The binder covers a surface of asterid elongation factor P where exposed hydrophobic side chains lie among acidic loops, with an arginine at one edge. The binder is an antibody Fv, and its heavy chain (HC) and light chain (LC) are each numbered sequentially. All structures are predictions, and every effect on binding is computed from them, not measured.

Target: MEPDTYSQLEVPRHLFGESLVYLQDDMKVTVQLYDERPMSVSIPNRVTCTVAEAAQALKGSGPTPYKKVLLDNGLTVQVPAHIFAGDKIIVSTSDNSYVGRA

Starting Fv: VH: EVQLQESGPGLVQPSQSLSITCTVSGFSLSTSYVHWVRQSPGKGLEWLGVIIPFSITEYNAAFISRLSISKDNSKSQVFFKMNSLQTNDTAIYFCVRELGPRRPFPYWGQGTLVTVSA VL: DVLMTQTPLSLPVSLGDQASISCRSSQTLLYKDGNNYLEWYLQKPGQSPKLLIYKASNRESGVPDRFSGSGSGTDFTLKISRVEAADLGVYYCFQNIDLRGTFGGGTKLEIK

This is the structural model for those sequences.
């Protein structure tokens, strides 16, 4: 099933599970049907997210150059210190981890 | 900064429909959860519904037969429509931003008063 | 849907008193991640509601430490040590564990 028909099908939102947080309007999703009923939904393994809030990196915290940031979808992820609010980053949806700059 | 602003008709006659527009800035509707809440003298705050990405909606069961929420990302606007108003629908109506599932509501519009009167 | 019962409905106090507001939910608000998704809001006349407490016990940025939240599962409490004039208004508990939110009926904190 193509993503465009999602808005005309009543896909139960519980099929997204924890992936719901990554949902974006332009995103392509795959809906598996059985007897014309949605049975499963999958999202891309990598999603571009925007940083909403970024704290400064902690000085002197050993060899960990990462800091926590808040994304505009409500997730908190660890990112390199050079990532700031407004930056676009790529997140792995399988483990909620930073992959790289978008 | 995150801002939400409601614009509604003020006065509506019974049995008519209510349309309110929430104009947002400082965040993208394409990734956002926008809720509608009203405040009335008799019931305080009532949660009415939410629109999330892909225009997936949830509604308060008491309102589902007469309420629809939609949005236009290119205009940064969320639309609230409620049919068959009665005088007990007189309330201040708010649009509210949630950052994602199970997150709190730190960002509220200032509210728009809707009076339903013959 | 989840019912939220707040008590008391009206809470007259003197400035400097402690205040305590109770909220009970018809279903557990404890999520599988170990967090209780219960929030407290204060609404002053003519203003939009303001978030005070999230996840049952975490104060929102800028909220004085005389506000504290506690509780788990279905029973929650908001306490205000040493009530100030700025604290007067209507307090609401709110659940949003599964998108379909529910407010409590409100507690008006007012001067005796």
């Amino acid at each position: 099933m193509e993503p465009d028909t999602y808005s005309q099908l009543e896909v139960p939102r519980h099929l997204f599970g924890e992936s719901l947080v990554y949902l974006q309007d332009d995103m392509k999703v795959t809906v598996q049907l059985y007897d014309e009923r949605p049975m499963s939904v999958s999202i891309p393994n990598r999603v571009t997210c925007t940083v909403a809030e970024a704290a400064q990196a902690l000085k002197g915290s050993g060899p960990t150059p990462y800091k926590k940031v808040l994304l505009d979808n409500g997730l908190t992820v660890q990112v390199p210190a050079h990532i700031f609010a407004g930056d676009k980053i790529i997140v792995s949806t399988s483990d909620n981890s930073y992959v790289g700059r978008a | 900064e995150v801002q939400l602003q409601e614009s509604g008709p003020g006065l509506v006659q019974p049995s008519q429909s209510l349309s309110i527009t929430c104009t947002v800035s400082g965040f993208s509707l394409s990734t956002s959860y926008v809720h509608w809440v009203r405040q009335s003298p008799g019931k305080g705050l009532e949660w009415l519904g939410v629109i999330i990405p892909f225009s997936i909606t949830e509604y308060n069961a008491a309102f589902i037969s007469r309420l629809s929420i939609s949005k236009d990302n290119s205009k940064s606007q969320v639309f609230f429509k409620m049919n068959s108003l009665q005088t007990n629908d007189t309330a201040i109506y708010f649009c509210v931003r949630e950052l994602g599932p199970r997150r709190p509501f730190p960002y509220w519009g200032q509210g728009t008063l809707v009076t339903v009167s013959a | 849907d989840v019912l939220m019962t707040q008590t008391p409905l009206s809470l007259p106090v003197s400035l400097g008193d402690q205040a305590s507001i109770s909220c009970r939910s018809s279903q557990t608000l404890l999520y599988k991640d170990g967090n209780n998704y219960l929030e407290w809001y204060l609404q002053k006349p003519g203003q939009s509601p303001k978030l005070l407490i999230y996840k049952a016990s975490n104060r929102e940025s800028g909220v004085p430490d005389r506000f504290s939240g506690s509780g788990s599962g279905t029973d929650f409490t908001l306490k205000i040590s040493r009530v100030e004039a700025a604290d007067l208004g209507v307090y609401y508990c709110f659940q949003n564990i599964d998108l379909r939110g529910t407010f409590g009926g409100g507690t008006k904190l007012e001067i005796k």

At the start, CDR-H2 lies against target R13, L20 and the loop around L23, while HC K71 and N73 engage target D25. CDR-H3 reaches target E18, V21, D72 and G74, and the LC meets target R13 and E18. Each candidate is built on and compared with the template, the best design so far.

Candidate 1 changes HC R to A at position 97 and HC L to M at position 99, for a large predicted loss. Alanine gives up a hydrogen bond to the target D72 backbone, and methionine rests on D72 without leucine's backbone bond to target G74. HC R103 picks up a bond to D72, but the HC R102 salt bridge to target E18 disappears.

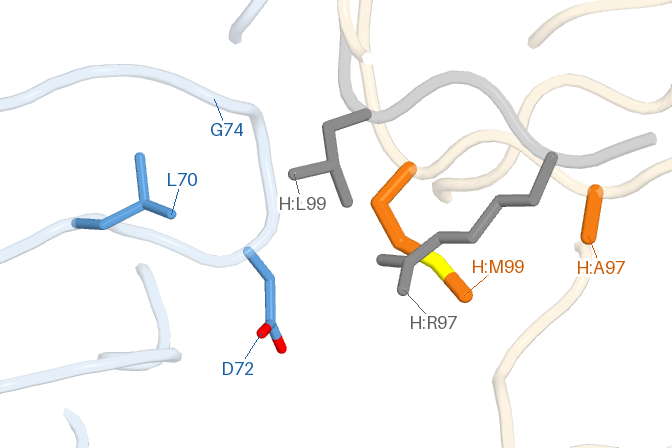
HC L to M at position 99 and R to A at position 97 near target L70, D72 and G74, with old side chains gray, new ones orange and target residues blue. Each close-up shows one of several predicted models, with close polar atoms joined by dashes; the text follows the consensus of the predictions, so the two can differ.

Candidate 2, HC S to E at position 30 with HC P to E at position 101, ranks far worse. Serine had bonded to target D25 through its backbone, and proline had touched target V21. The complex can no longer be placed reliably, perhaps because the added carboxylates repel an acidic surface.

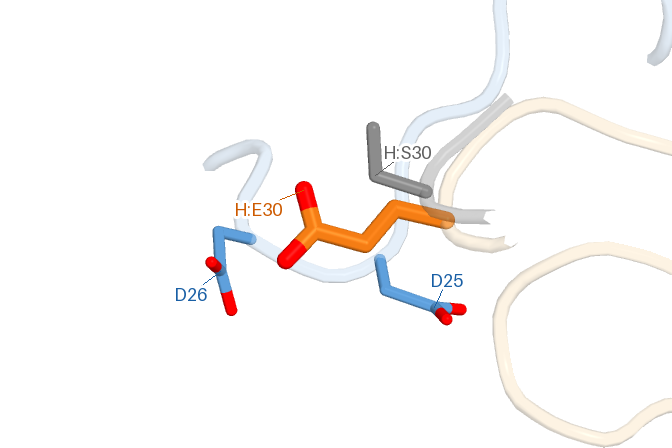
HC S to E at position 30, beside target D25 and D26.

Candidate 3 pairs HC P to L at position 53 with HC Y to K at position 107 and scores far below the template. Proline had fitted against target L23 and Q24, whereas tyrosine only grazed target E53. Proline may help shape CDR-H2, but no dependable pose emerges to check this.

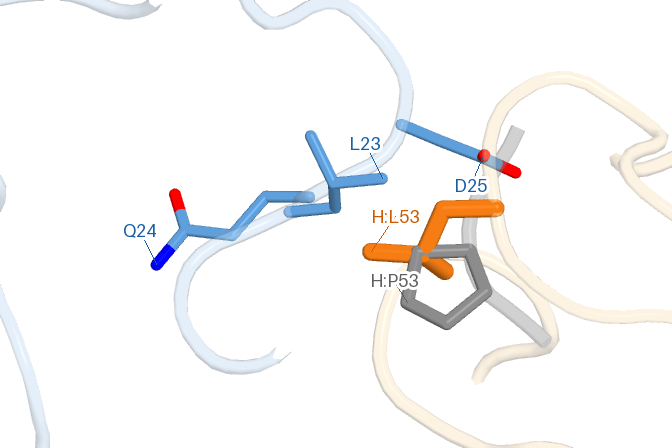
HC P to L at position 53, with target L23, Q24 and D25.

Candidate 4 makes HC F to L at position 54 and LC N to D at position 35, and it ranks better. Leucine keeps the contact with target L23 and the backbone hydrogen bond to D25 while releasing Q24, M27 and V29. HC I56 now reaches target F16, and HC R97 loses its bond to target D72. The smaller side chain may let CDR-H2 settle differently. LC position 35 makes no lasting contact either way, though an indirect contribution is possible. Both changes enter the template.

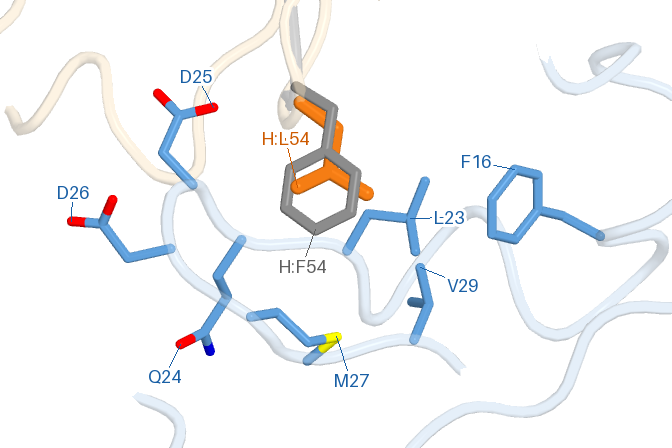
HC F to L at position 54, among target F16, L23, Q24, D25, M27 and V29.

In candidate 5, HC L to P at position 29 and LC D to S at position 98 bring a large predicted loss. Serine cannot keep aspartate's salt bridge to target R13. HC position 29 still only brushes target D25, although proline could strain CDR-H1.

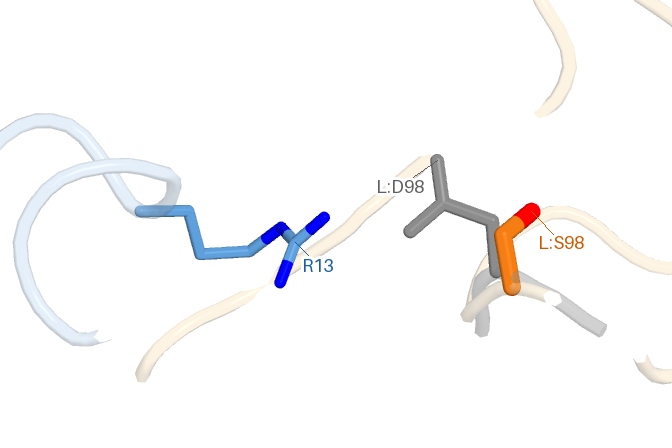
LC D to S at position 98, near target R13.

Candidate 6 carries HC T to H at position 31 and HC I to L at position 56, and scores below the template. Histidine retains contact with target Q24 and adds packing and a hydrogen bond at D72, while leucine stays on target F16. These contacts do not explain the loss.

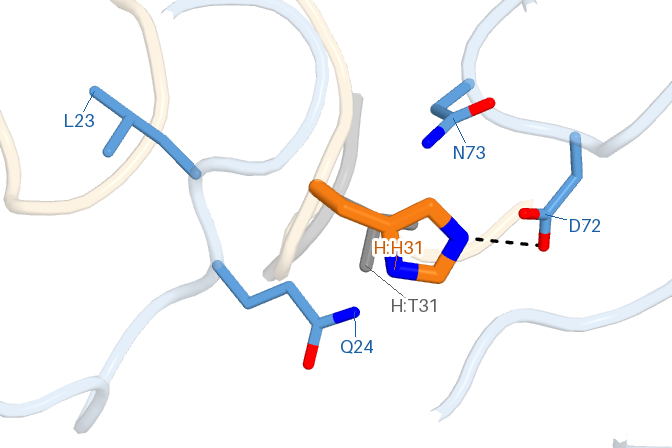
HC T to H at position 31, with target Q24 and D72.

Candidate 7, HC L to G at position 29 plus HC L to A at position 99, ranks worse. In this template HC L99 lies against target L70, D72 and G74, and alanine seems too short to fill that space. Glycine remains at the fringe of target D25 and may loosen its own loop.

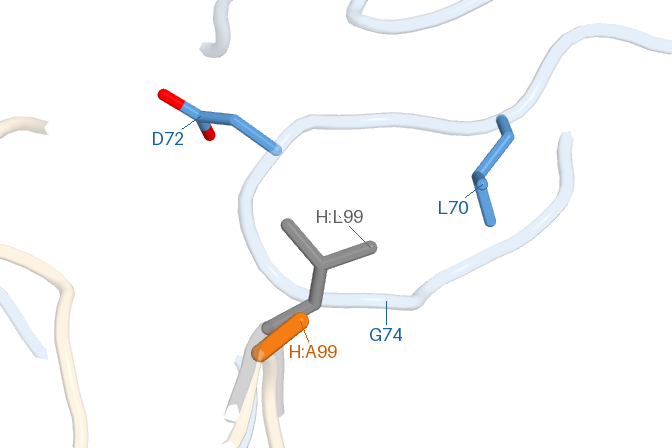
HC L to A at position 99, facing target L70, D72 and G74.

Candidate 8 introduces HC G to L at position 100 and HC R to H at position 102. The predicted loss is large. The binder shifts, and histidine bonds to target E53, where arginine had skimmed E18. Contacts from HC P101, HC R103 and LC Y31 to target V21, G74 and E18 vanish. Leucine may be too bulky for the glycine's place beside target N73 and G74.

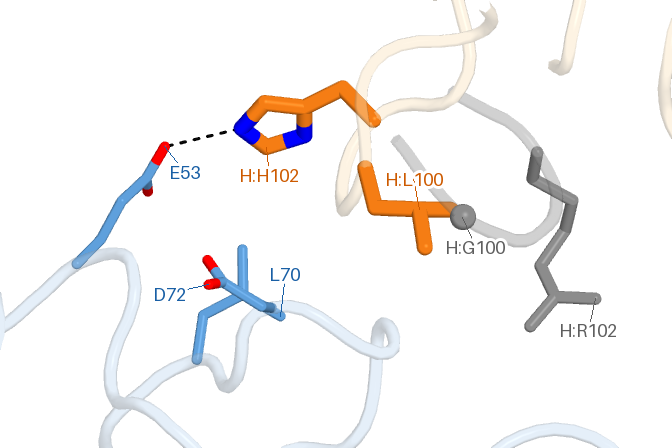
HC G to L at position 100 and R to H at position 102 near target E53, L70 and D72, with the old binder overlaid on the new pose.

With HC T to K at position 57 and HC R to V at position 103, candidate 9 ranks about level with the template. Position 57 has no stable target contact before or after, and valine only grazes target G74, where arginine had packed. Neither change is kept.

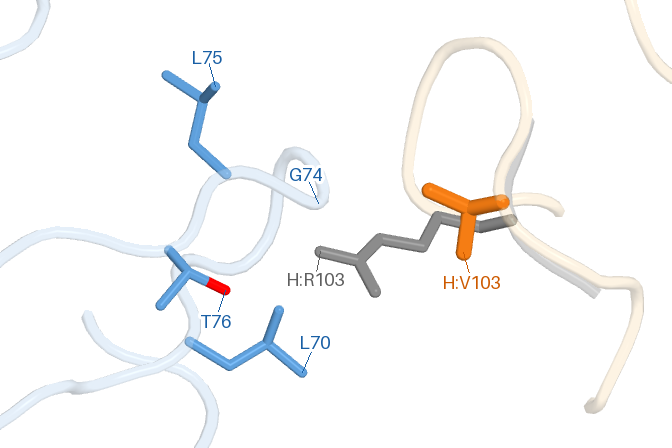
HC R to V at position 103, near target L70, G74, L75 and T76.

Candidate 10 combines HC L to F at position 54 with HC I to L at position 56 and ranks worse. Phenylalanine spreads beyond target L23 to Y6, F16, Q24, M27 and V29, and position 56 still meets F16. The broader contact gives no evident reason for the drop.

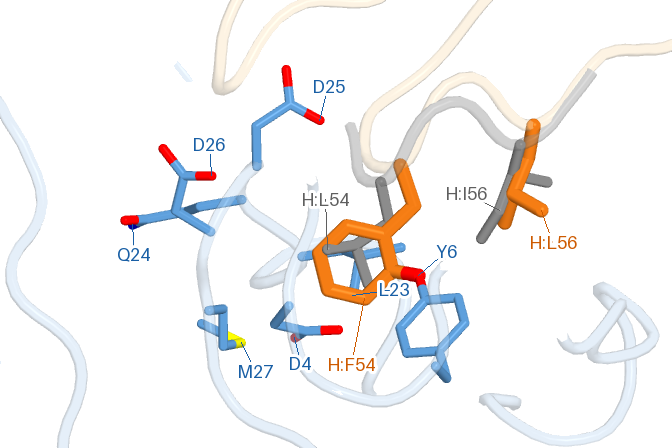
HC L to F at position 54 and I to L at position 56, with target Y6, L23, Q24, D25 and M27.

Candidate 11 changes HC Y to L at position 33 and LC Y to K at position 31, scoring far below the template. The HC loses a light touch on target L20 and V21, and the LC loses its hydrogen bond to target E18. Lysine forms no replacement despite its complementary charge. Salt bridges from LC K32 to target E18 and LC D98 to target R13 also go, suggesting a wider disturbance.

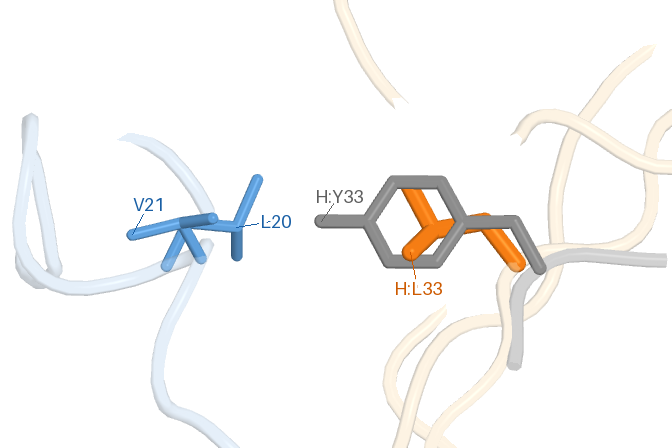
HC Y to L at position 33, beside target L20 and V21.

Candidate 12, HC L to F at position 54 with LC D to E at position 98, gives a predicted loss. Phenylalanine recovers its original contacts, but HC I56 leaves target F16. Glutamate keeps aspartate's charge yet hardly meets target R13, so that salt bridge may depend on side-chain length.

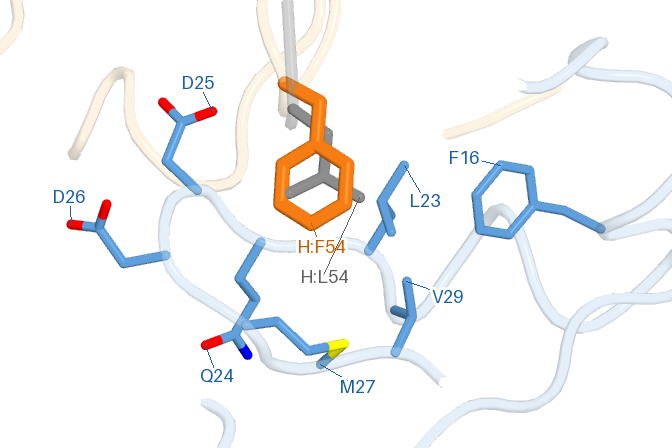
HC L to F at position 54, among target F16, L23, Q24, M27 and V29.

Candidate 13 takes HC L to I at position 99 and LC D to T at position 98, and scores below the template. Isoleucine holds target D72 but misses L70 and G74, plausibly because it branches closer to the backbone. Threonine drops the salt bridge to target R13.

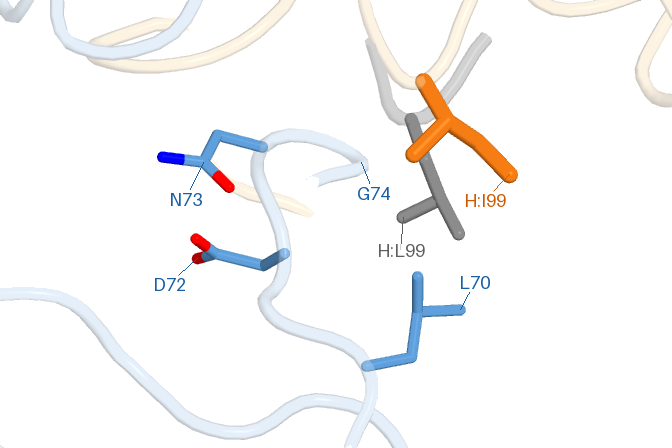
HC L to I at position 99, with target L70, D72, N73 and G74.

In candidate 14, HC T to I at position 31 and HC S to N at position 32 give a predicted gain. Position 31 moves its packing from target Q24 to D72. Asparagine hydrogen bonds to the D72 backbone, where the shorter serine had no lasting contact. Together they appear to fasten CDR-H1 to this loop, and both enter the template.

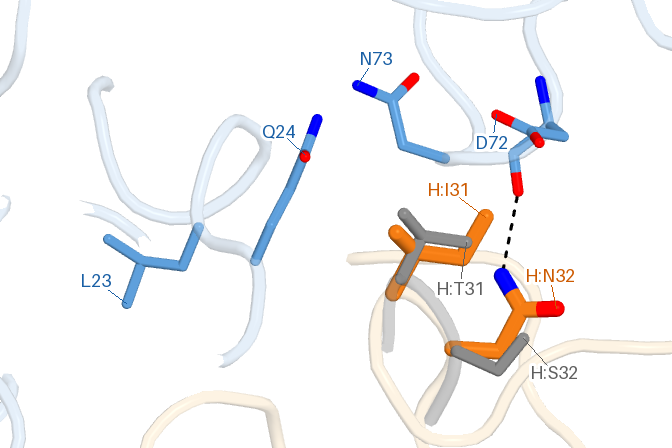
HC T to I at position 31 and S to N at position 32, near target Q24, D72 and N73.

Candidate 15 has HC N to D at position 32 and LC D to Y at position 98. It ranks far worse. Aspartate lacks the amide's hydrogen donor and loses the bond to target D72, which may also repel it. Tyrosine loses the backbone hydrogen bond that LC D98 makes with target R13, and HC L99 comes off target L70, D72 and G74.

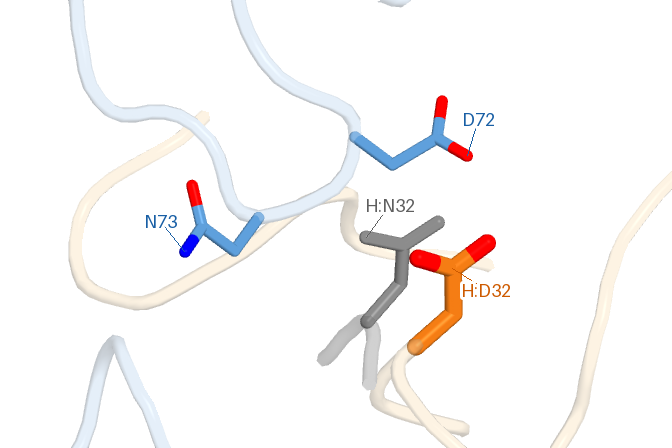
HC N to D at position 32, beside target D72 and N73.

Candidate 16, HC I to T at position 56 and HC P to E at position 101, shows a large predicted loss. Nonpolar side chains that met target F16 and V21 become polar, and the pose is too uncertain to read. As in candidate 2, glutamate may be poorly suited to the spot beside V21.

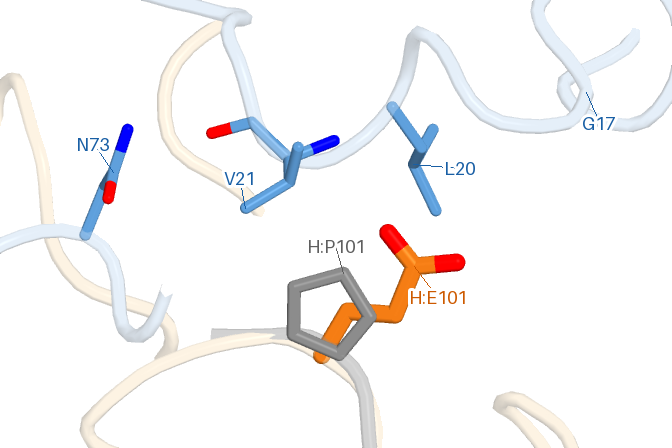
HC P to E at position 101 near target G17, L20, V21 and N73, with the candidate overlaid on the earlier pose.

Candidate 17 joins HC P to S at position 101 to HC R to G at position 103 and scores far below the template. Serine only skims target V21, and glycine leaves target G74. HC Y33 gains contact with target L20, but HC E58 loses its salt bridge to target R13 and HC L99 slips from target L70 and D72. A more flexible CDR-H3 is a plausible cause.

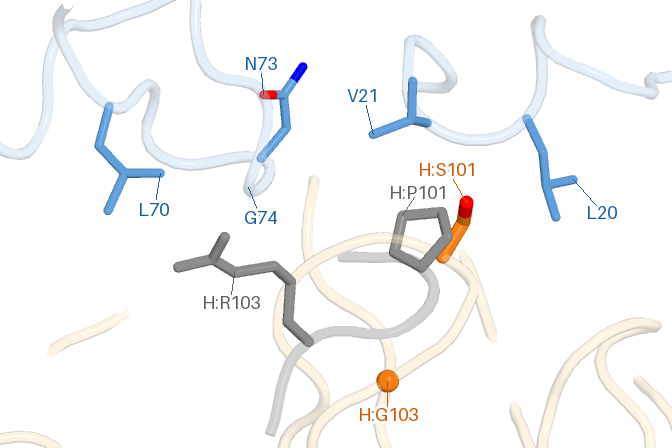
HC P to S at position 101 and R to G at position 103, with target L20, V21, L70 and G74.

The best design is candidate 14, which ranks far better than the start and carries the new residues HC I31, N32 and L54 and LC D35.

Final Fv: VH: EVQLQESGPGLVQPSQSLSITCTVSGFSLSINYVHWVRQSPGKGLEWLGVIIPLSITEYNAAFISRLSISKDNSKSQVFFKMNSLQTNDTAIYFCVRELGPRRPFPYWGQGTLVTVSA VL: DVLMTQTPLSLPVSLGDQASISCRSSQTLLYKDGDNYLEWYLQKPGQSPKLLIYKASNRESGVPDRFSGSGSGTDFTLKISRVEAADLGVYYCFQNIDLRGTFGGGTKLEIK

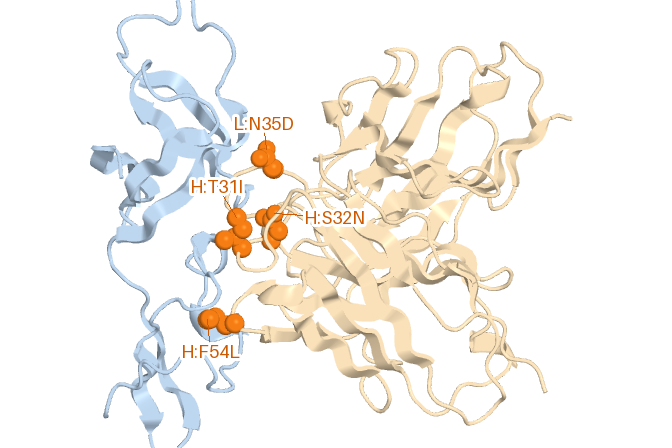
The final complex, with the target pale blue, the binder pale orange and side chains that differ from the start as orange spheres.

Since the changes come in pairs, preferences at single positions are inferences. At the target D72 loop, the predictions favor hydrophobic HC I31 beside the neutral amide of HC N32, with leucine at HC 99 spanning target L70 to G74. On the hydrophobic patch they favor compact nonpolar residues: HC P53 and L54 on target L23, HC I56 on target F16 and HC P101 on target V21. Around the rim they favor keeping HC E58 and LC D98 at target R13, LC Y31, LC K32 and HC R102 at target E18, and the untested HC K71 and N73 at target D25.

HC positions 57 and 103 appear to allow some variation. The predictions disfavor acidic side chains at HC 30, 32 or 101, replacements for HC L99 or LC D98, and a return to phenylalanine at HC 54, even though it touches more of the target.